The target is a TfoX C-terminal domain-containing protein from Gammaproteobacteria.

Target sequence: MHPSQSELLQLKNLGLASVNILHSVGIRSRDDLHRVGPVEAFISIRSRGINASRVLLYALQGALLDVHWNDLDPDLKARLASEADRQLSASRAR

Starting antibody Fv, numbered sequentially along each chain: VH: QVQLVESGGGVVQPGGSLRLSCAASGFTFSDYSMHWVRQVPGKGLEWVAIIRPSGFFQYYADSVQGRFTISRDNSKKTLFLRMNSLRAEDTAVYYCAKAAIRKYAFDYWGQGTLVTVSS VL: DIQMTQSPSTLSASVGDRVTITCRASQGIYKALAWYQQKPGKAPKLLIYKASNLQSGVPSRFSGSGSGTEFTLTITSLQPEDFATYYCQQGVLLATFGQGTKVEIK

Structure prediction before any mutation:
Amino acid sequence: MHPSQSELLQLKNLGLASVNILHSVGIRSRDDLHRVGPVEAFISIRSRGINASRVLLYALQGALLDVHWNDLDPDLKARLASEADRQLSASRAR
Amino acid sequence: QVQLVESGGGVVQPGGSLRLSCAASGFTFSDYSMHWVRQVPGKGLEWVAIIRPSGFFQYYADSVQGRFTISRDNSKKTLFLRMNSLRAEDTAVYYCAKAAIRKYAFDYWGQGTLVTVSS
Amino acid sequence: DIQMTQSPSTLSASVGDRVTITCRASQGIYKALAWYQQKPGKAPKLLIYKASNLQSGVPSRFSGSGSGTEFTLTITSLQPEDFATYYCQQGVLLATFGQGTKVEIK
Repeated sequence: MHPSQSELLQLKNLGLASVNILHSVGIRSRDDLHRVGPVEAFISIRSRGINASRVLLYALQGALLDVHWNDLDPDLKARLASEADRQLSASRAR
Repeated sequence: QVQLVESGGGVVQPGGSLRLSCAASGFTFSDYSMHWVRQVPGKGLEWVAIIRPSGFFQYYADSVQGRFTISRDNSKKTLFLRMNSLRAEDTAVYYCAKAAIRKYAFDYWGQGTLVTVSS
Repeated sequence: DIQMTQSPSTLSASVGDRVTITCRASQGIYKALAWYQQKPGKAPKLLIYKASNLQSGVPSRFSGSGSGTEFTLTITSLQPEDFATYYCQQGVLLATFGQGTKVEIK
């Protein structure tokens, strides 16, 4: 499926660039993103060598919650970032 | 029909170890995050751990971090909880719970297995 | 962690009563809230997900409302089988349960 035809474009925060990145890690649907989880999707993207910023992490969480990423609760953003850092460290130790 | 059946509970001394299993049927096990939730008799529910569908990502409650290990075997449709360095406060009924897609909730639960940690 | 606080802890009611249980989150959880019913010796049963959606097979006398930090579960006409303990649960960040509300016969 071409990224321009993806159902992921219907989600908040996700544009063509983000959808193309998600397709590259095998996430092609709303249910795929929900199954994988926002932190886990972000880690998979970073593991492919894509230097995604934390804005993408927040965008993924916001997409699942139907909330603009910049309107996410600051404490939630901080906890997502902390968990992503912890998982990246764990991934490197393996 | 969806079924979750826990096993492996029993009586163990403090500092001991135990391994719980949860046999799953009636759904595509590998598509879902799986959880353990415990309940001290007469008390409330306490979330314990999650494992994501792939088995590569696990998260734990602070109370069990470093002592418990959640794992899954997708080919055998089985969830596990290995509990080490058990303490009296770990005494509880342990439930296996299935996450629901897009619901932020546990739609199916096992009947639970009792773990008793006593001297 | 996101703390979930239920009130009341215990509620006495009669068959036919309208019962309301509240749940408050320590931070915004949007609509990522579930309600469960648990009877003695049984596993919890999902009643409501995403604050207000009725799980399949749950009687329509159960309803939920709220968003953000404040949520309610309502039973419009309490039946004998509804005497149980009720839990709320946030699902925005892992999971956290409220301490429970026991609904007892008056």

All structures and binding outcomes here are computed predictions, not measurements.

## Candidate 1

The starting design is our first template. Its VH F57 and Y59 both touch target E40 and Q87, while VH R102 forms a salt bridge with target D31. What's the likely effect of VH F57Y, Y59Q and R102N?

Result: Likely a large loss in binding. No reliable pose emerges, so the cause remains open.

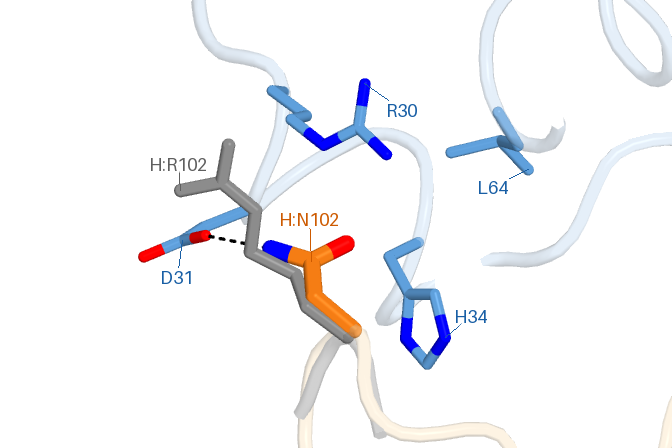
VH R102N near target R30, D31, H34 and L64, with the old side chain gray, the new orange and target residues blue. In every panel, a dashed line is a polar contact in that particular model; some don't hold up in repeat predictions, and the text doesn't count them.

## Candidate 2

VH S33 grazes target R35, VH Y59 hydrogen-bonds to target E40, and VH R102 pairs with target D31. Do VH S33P, Y59F and R102N make a better binder?

Result: No, a poorer one is predicted. Proline rests against target R35, and asparagine hydrogen-bonds to target R30 and D31. Losing the salt bridge and the tyrosine's hydrogen bond may outweigh these gains.

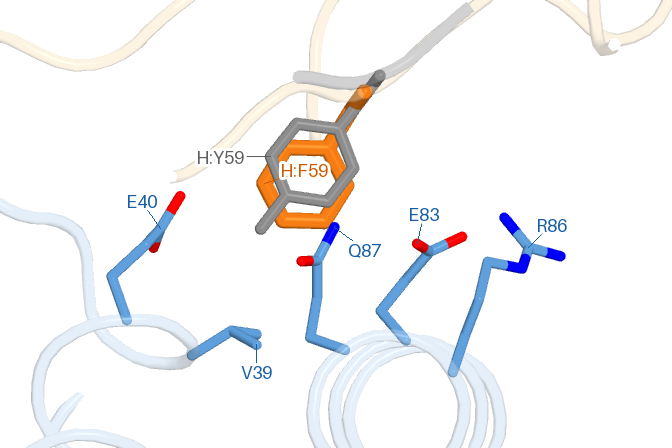
VH Y59F beside target V39, E40, E83 and Q87.

## Candidate 3

Imagine VH D31F and R102K with VL V92F, replacing residues that contact target R35, D31 and L76, respectively. How would affinity compare?

Result: Predicted affinity is far lower. Without a dependable pose, we cannot tell whether the new rings crowd the interface or something else goes amiss.

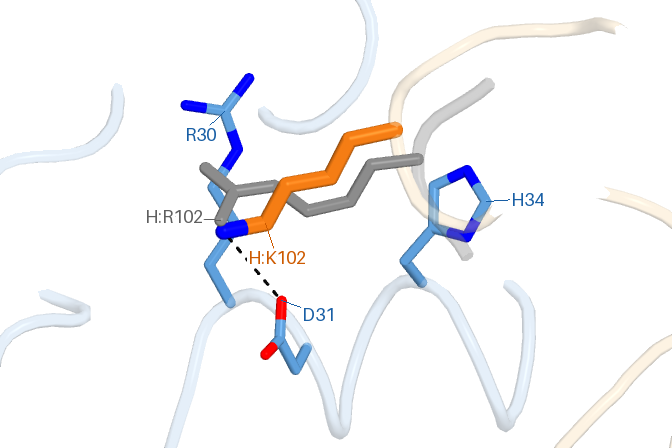
VH R102K beside target R30, D31 and H34.

## Candidate 4

VH R52 pairs with target E40, VH I101 lies against target D31 and R35, and VL Q27 skims the target around D73. What's the verdict on VH R52K and I101F with VL Q27F?

Result: Beneficial in the prediction, and this becomes the template. Lysine keeps the salt bridge, VH F101 adds target H34, and VL F27 covers target D73, D75 and L76. The VL G28 backbone also bonds to target D73. The rings plausibly bury more surface, though no substitution is tested alone.

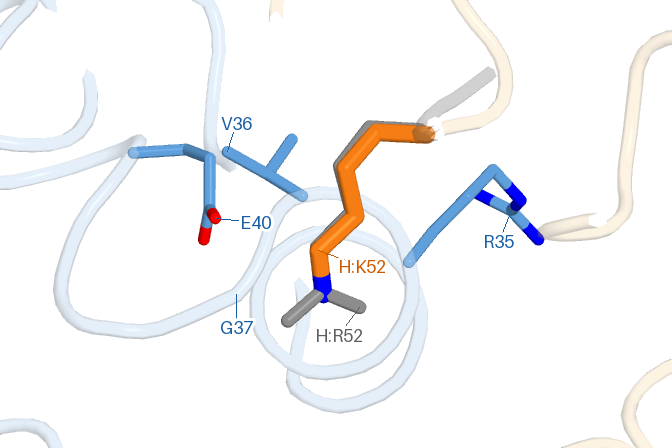
VH R52K near target R35, V36, G37 and E40.

## Candidate 5

Alongside those new ring contacts, VL Y30 touches target L65 and V67 and bonds to the target D73 backbone. Do VH F101H with VL F27T and Y30W raise affinity?

Result: No, computed affinity falls sharply. The pose shifts, leaving histidine without a lasting contact, threonine brushing target V67 and tryptophan against target R30. Altering three aromatic contacts together may unseat the binder.

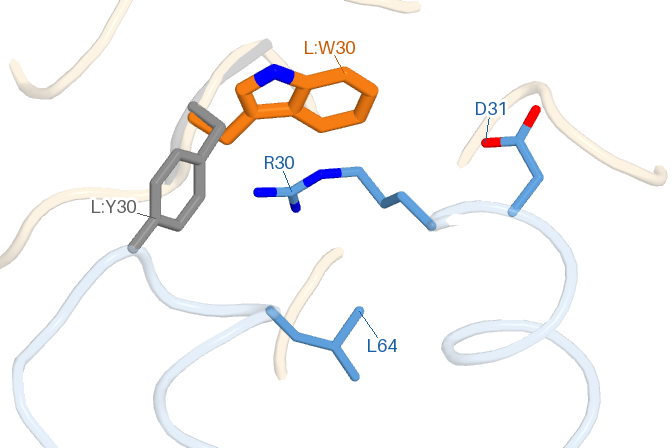
VL Y30W near target R30, D31 and L64, with the old binder laid onto the new pose.

## Candidate 6

VH F101 covers target D31, H34 and R35, VH Y104 grazes target L64 and L65, and VL L93 meets target L76 and R79. Is binding better after VH F101I and Y104G with VL L93Y?

Result: Not better; predicted binding is about unchanged, and the template stays. Isoleucine gives up target H34, glycine makes no stable contact, and tyrosine keeps target R79. The contacts don't explain why these losses cost so little.

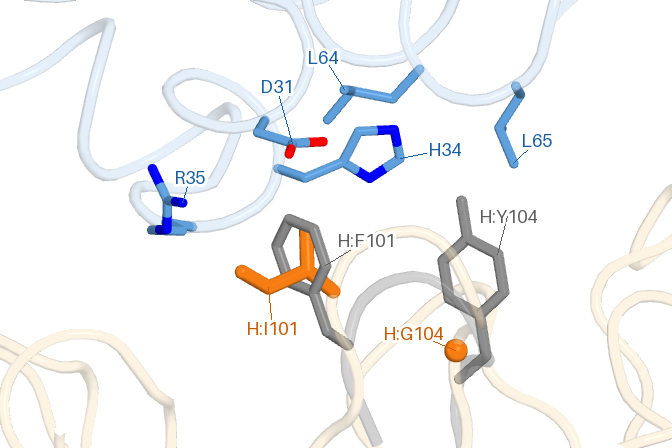
VH F101I and Y104G near target D31, H34, R35, L64 and L65.

## Candidate 7

VH Y59 bonds to target E40, VH F101 covers target H34, and VL Y30 lies on target L65 and V67. What should we expect from VH Y59R and F101Y with VL Y30G?

Result: Likely a severe loss in binding. Removing two contacting tyrosines could be responsible, but the pose is too uncertain to say.

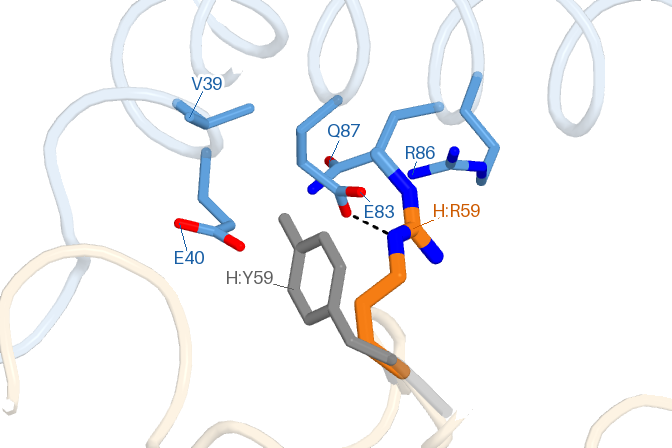
VH Y59R near target V39, E40, E83 and Q87.

## Candidate 8

VH R102 pairs with target D31, while VL G28 and Y30 both hydrogen-bond to target D73. Does a version carrying VH R102N with VL G28F and Y30F beat the template?

Result: No, it is predicted to bind far more poorly. No trustworthy structure shows why, although asparagine lacks arginine's charge and phenylalanine lacks glycine's backbone freedom.

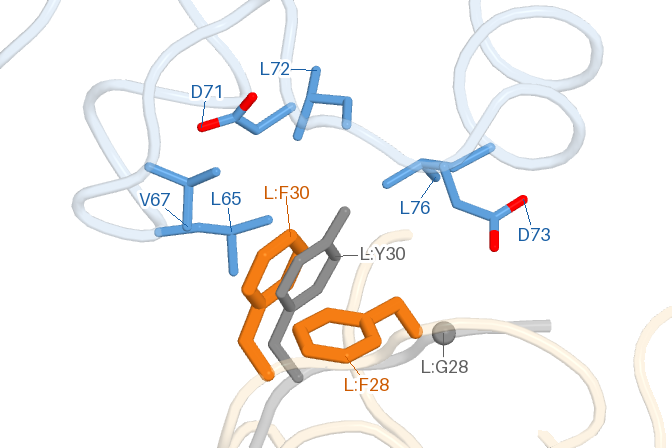
VL Y30F and G28F near target L65, V67, D73 and L76.

## Candidate 9

VH F56 brushes target R94, VH F57 meets target E40 and I43, and VL F27 covers target D73, D75 and L76. Suppose we make VH F56L and F57L with VL F27S: how does affinity compare?

Result: Modelled affinity is much lower. VH L56 has no lasting partner, VH L57 meets target E40 and Q87, and serine bonds to target D75. VH K52 loses its salt bridge. New hydrogen bonds apparently fail to make up for that and the lost aromatic surface.

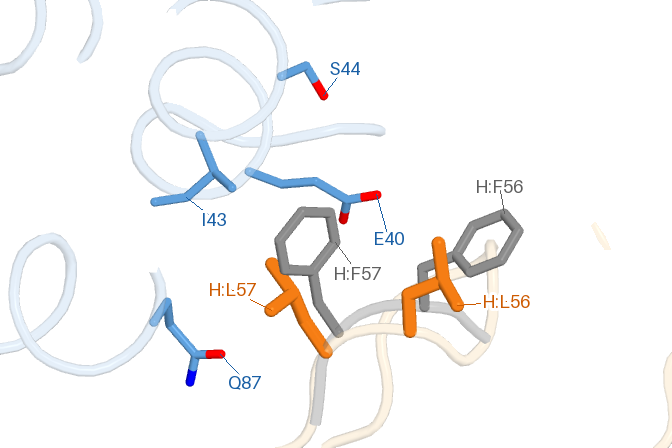
VH F57L and F56L near target E40, I43, S44 and Q87.

## Candidate 10

VH D31 grazes target R35, VL Y30 contacts target L65, V67 and D73, and VL L93 meets target L76 and R79. Your verdict on VH D31G with VL Y30V and L93F?

Result: Predicted to be beneficial, so all three carry forward. Glycine still grazes target R35, valine keeps target V67, and phenylalanine spans target R79, L80 and E83. The VL V92 backbone gains a bond to target Q61. Broader coverage of the target helix may contribute.

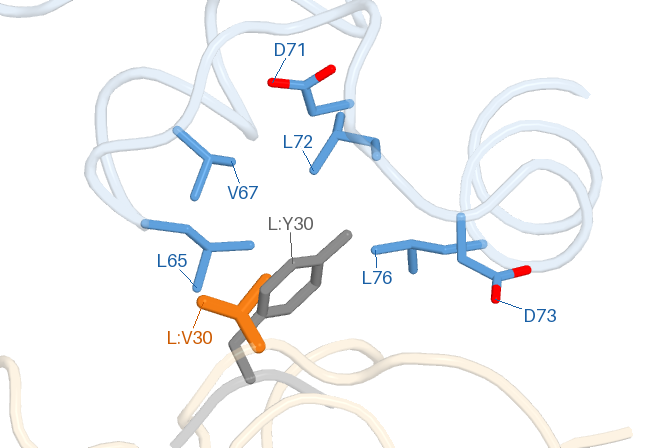
VL Y30V near target L65, V67, D73 and L76.

## Candidate 11

VH P53 scarcely reaches target R35, VH A99 has no regular target partner, and VH Y104 touches target L65 and bonds to the target L64 backbone. Are VH P53F, A99D and Y104F a gain-of-affinity combination?

Result: Yes, predicted affinity improves, giving a new template. VH F53 lies on target R35 and V36, VH F104 sits against target H34, L64 and L65, and aspartate stays unengaged. Hydrogen bonds form from VH K52 to the target V36 backbone and from the VH F101 backbone to target H34. These bonds and fuller nonpolar packing plausibly outweigh the lost hydroxyl.

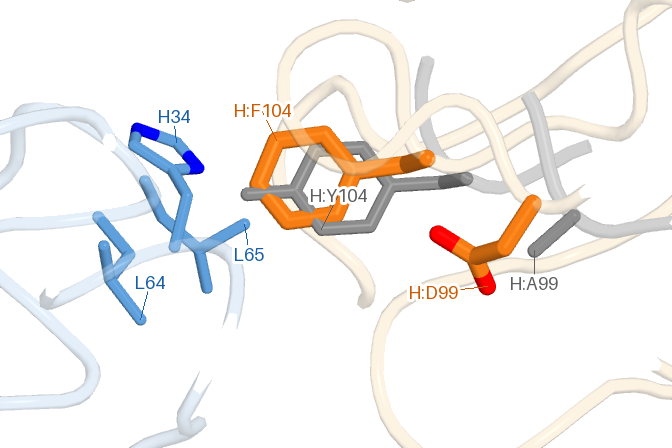
VH Y104F and A99D with target H34, L64 and L65.

## Candidate 12

VH F53 covers target R35 and V36, VH Y59 bonds to target E40, and VH R102 pairs with target D31. Is binding better after VH F53Y, Y59Q and R102W, or not?

Result: It is predicted to be worse. Tyrosine preserves the packing, glutamine bonds to target E83 instead, and tryptophan retains only target H34. As in candidate 2, losing both original links to the target's acids may be the cost.

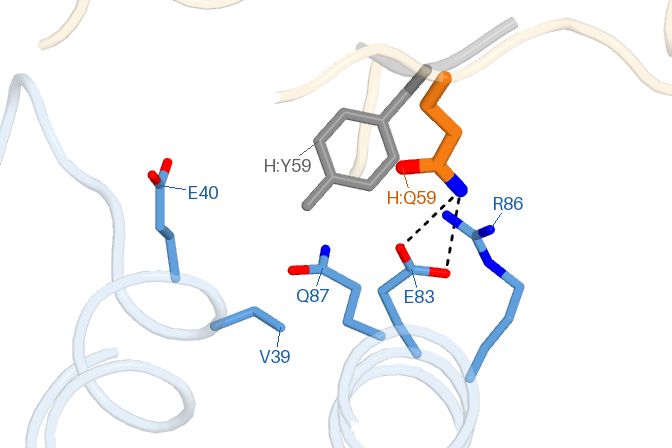
VH Y59Q near target V39, E40, E83 and Q87.

## Candidate 13

VH K52 contacts target V36 and E40, while VL F27 and G28 hold target D73. What's the likely effect of VH K52I with VL F27H and G28E?

Result: Likely a large drop in binding. The binder cannot be placed reliably, so repulsion between the new glutamate and target D73 is only a guess.

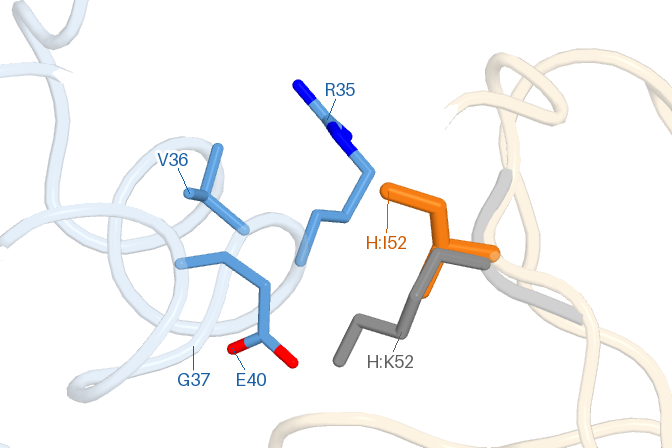
VH K52I near target R35, V36, G37 and E40, with the variant laid onto the template's pose.

## Candidate 14

VH F53 covers target R35 and V36, VH F57 meets target E40 and Q87, and VH F104 rests on target H34, L64 and L65. Would VH F53W, F57H and F104Q give a better binder?

Result: No, the prediction is a poorer one. Tryptophan bonds to the target R35 backbone but leaves V36, histidine keeps only target E40, and glutamine merely skims the leucines. Reduced packing is a plausible cause.

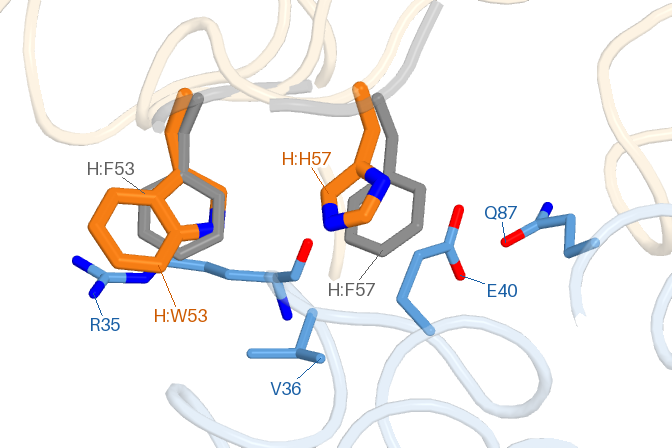
VH F53W and F57H near target R35, V36, E40 and Q87.

## Candidate 15

VH S33 grazes target R35, VH F57 meets target E40 and Q87, and VH R102 pairs with target D31 near the positive target R30. Picture VH S33N, F57Y and R102K: how would affinity compare?

Result: Predicted affinity is comparable, and the template stays. Asparagine bonds to the target R35 backbone, tyrosine keeps the ring contacts, and lysine keeps the salt bridge. Conserved chemistry probably explains the tie, and suggests lysine alone does not account for candidate 3.

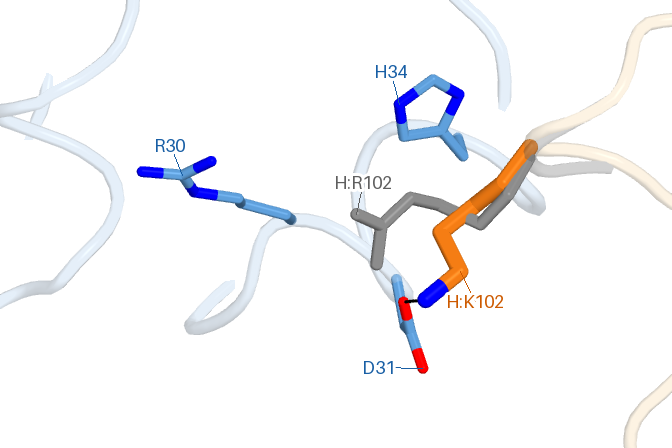
VH R102K with target R30, D31 and H34.

## What the target wants

Candidate 11 is the best overall, with far better predicted binding than the start. It carries VH D31G, R52K, P53F, A99D, I101F and Y104F, plus VL Q27F, Y30V and L93F.

Final sequence: VH: QVQLVESGGGVVQPGGSLRLSCAASGFTFSGYSMHWVRQVPGKGLEWVAIIKFSGFFQYYADSVQGRFTISRDNSKKTLFLRMNSLRAEDTAVYYCAKDAFRKFAFDYWGQGTLVTVSS VL: DIQMTQSPSTLSASVGDRVTITCRASFGIVKALAWYQQKPGKAPKLLIYKASNLQSGVPSRFSGSGSGTEFTLTITSLQPEDFATYYCQQGVFLATFGQGTKVEIK

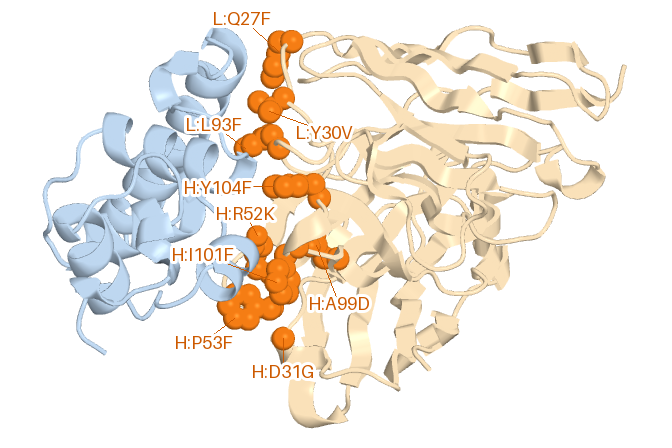
The final complex, target pale blue and binder pale orange, with side chains that differ from the start as orange spheres.

The predictions favor broad aromatic packing: phenylalanines at VH 53 and 101 around target R35, at VH 104 on target L64 and L65, at VL 27 beside target D73 to L76, and at VL 93 along target R79 to E83. VH 57 accepts phenylalanine or tyrosine, and valine suffices at VL 30.

They also favor a few polar anchors: lysine at VH 52 and tyrosine at VH 59 near target E40, a positive side chain at VH 102 for target D31, and backbone bonds from VL G28 and V92. Because substitutions come in groups, each preference is an inference. On that evidence, avoid neutralizing VH 102, replacing VH Y59 or VL G28, or trading VL F27 for a smaller polar residue.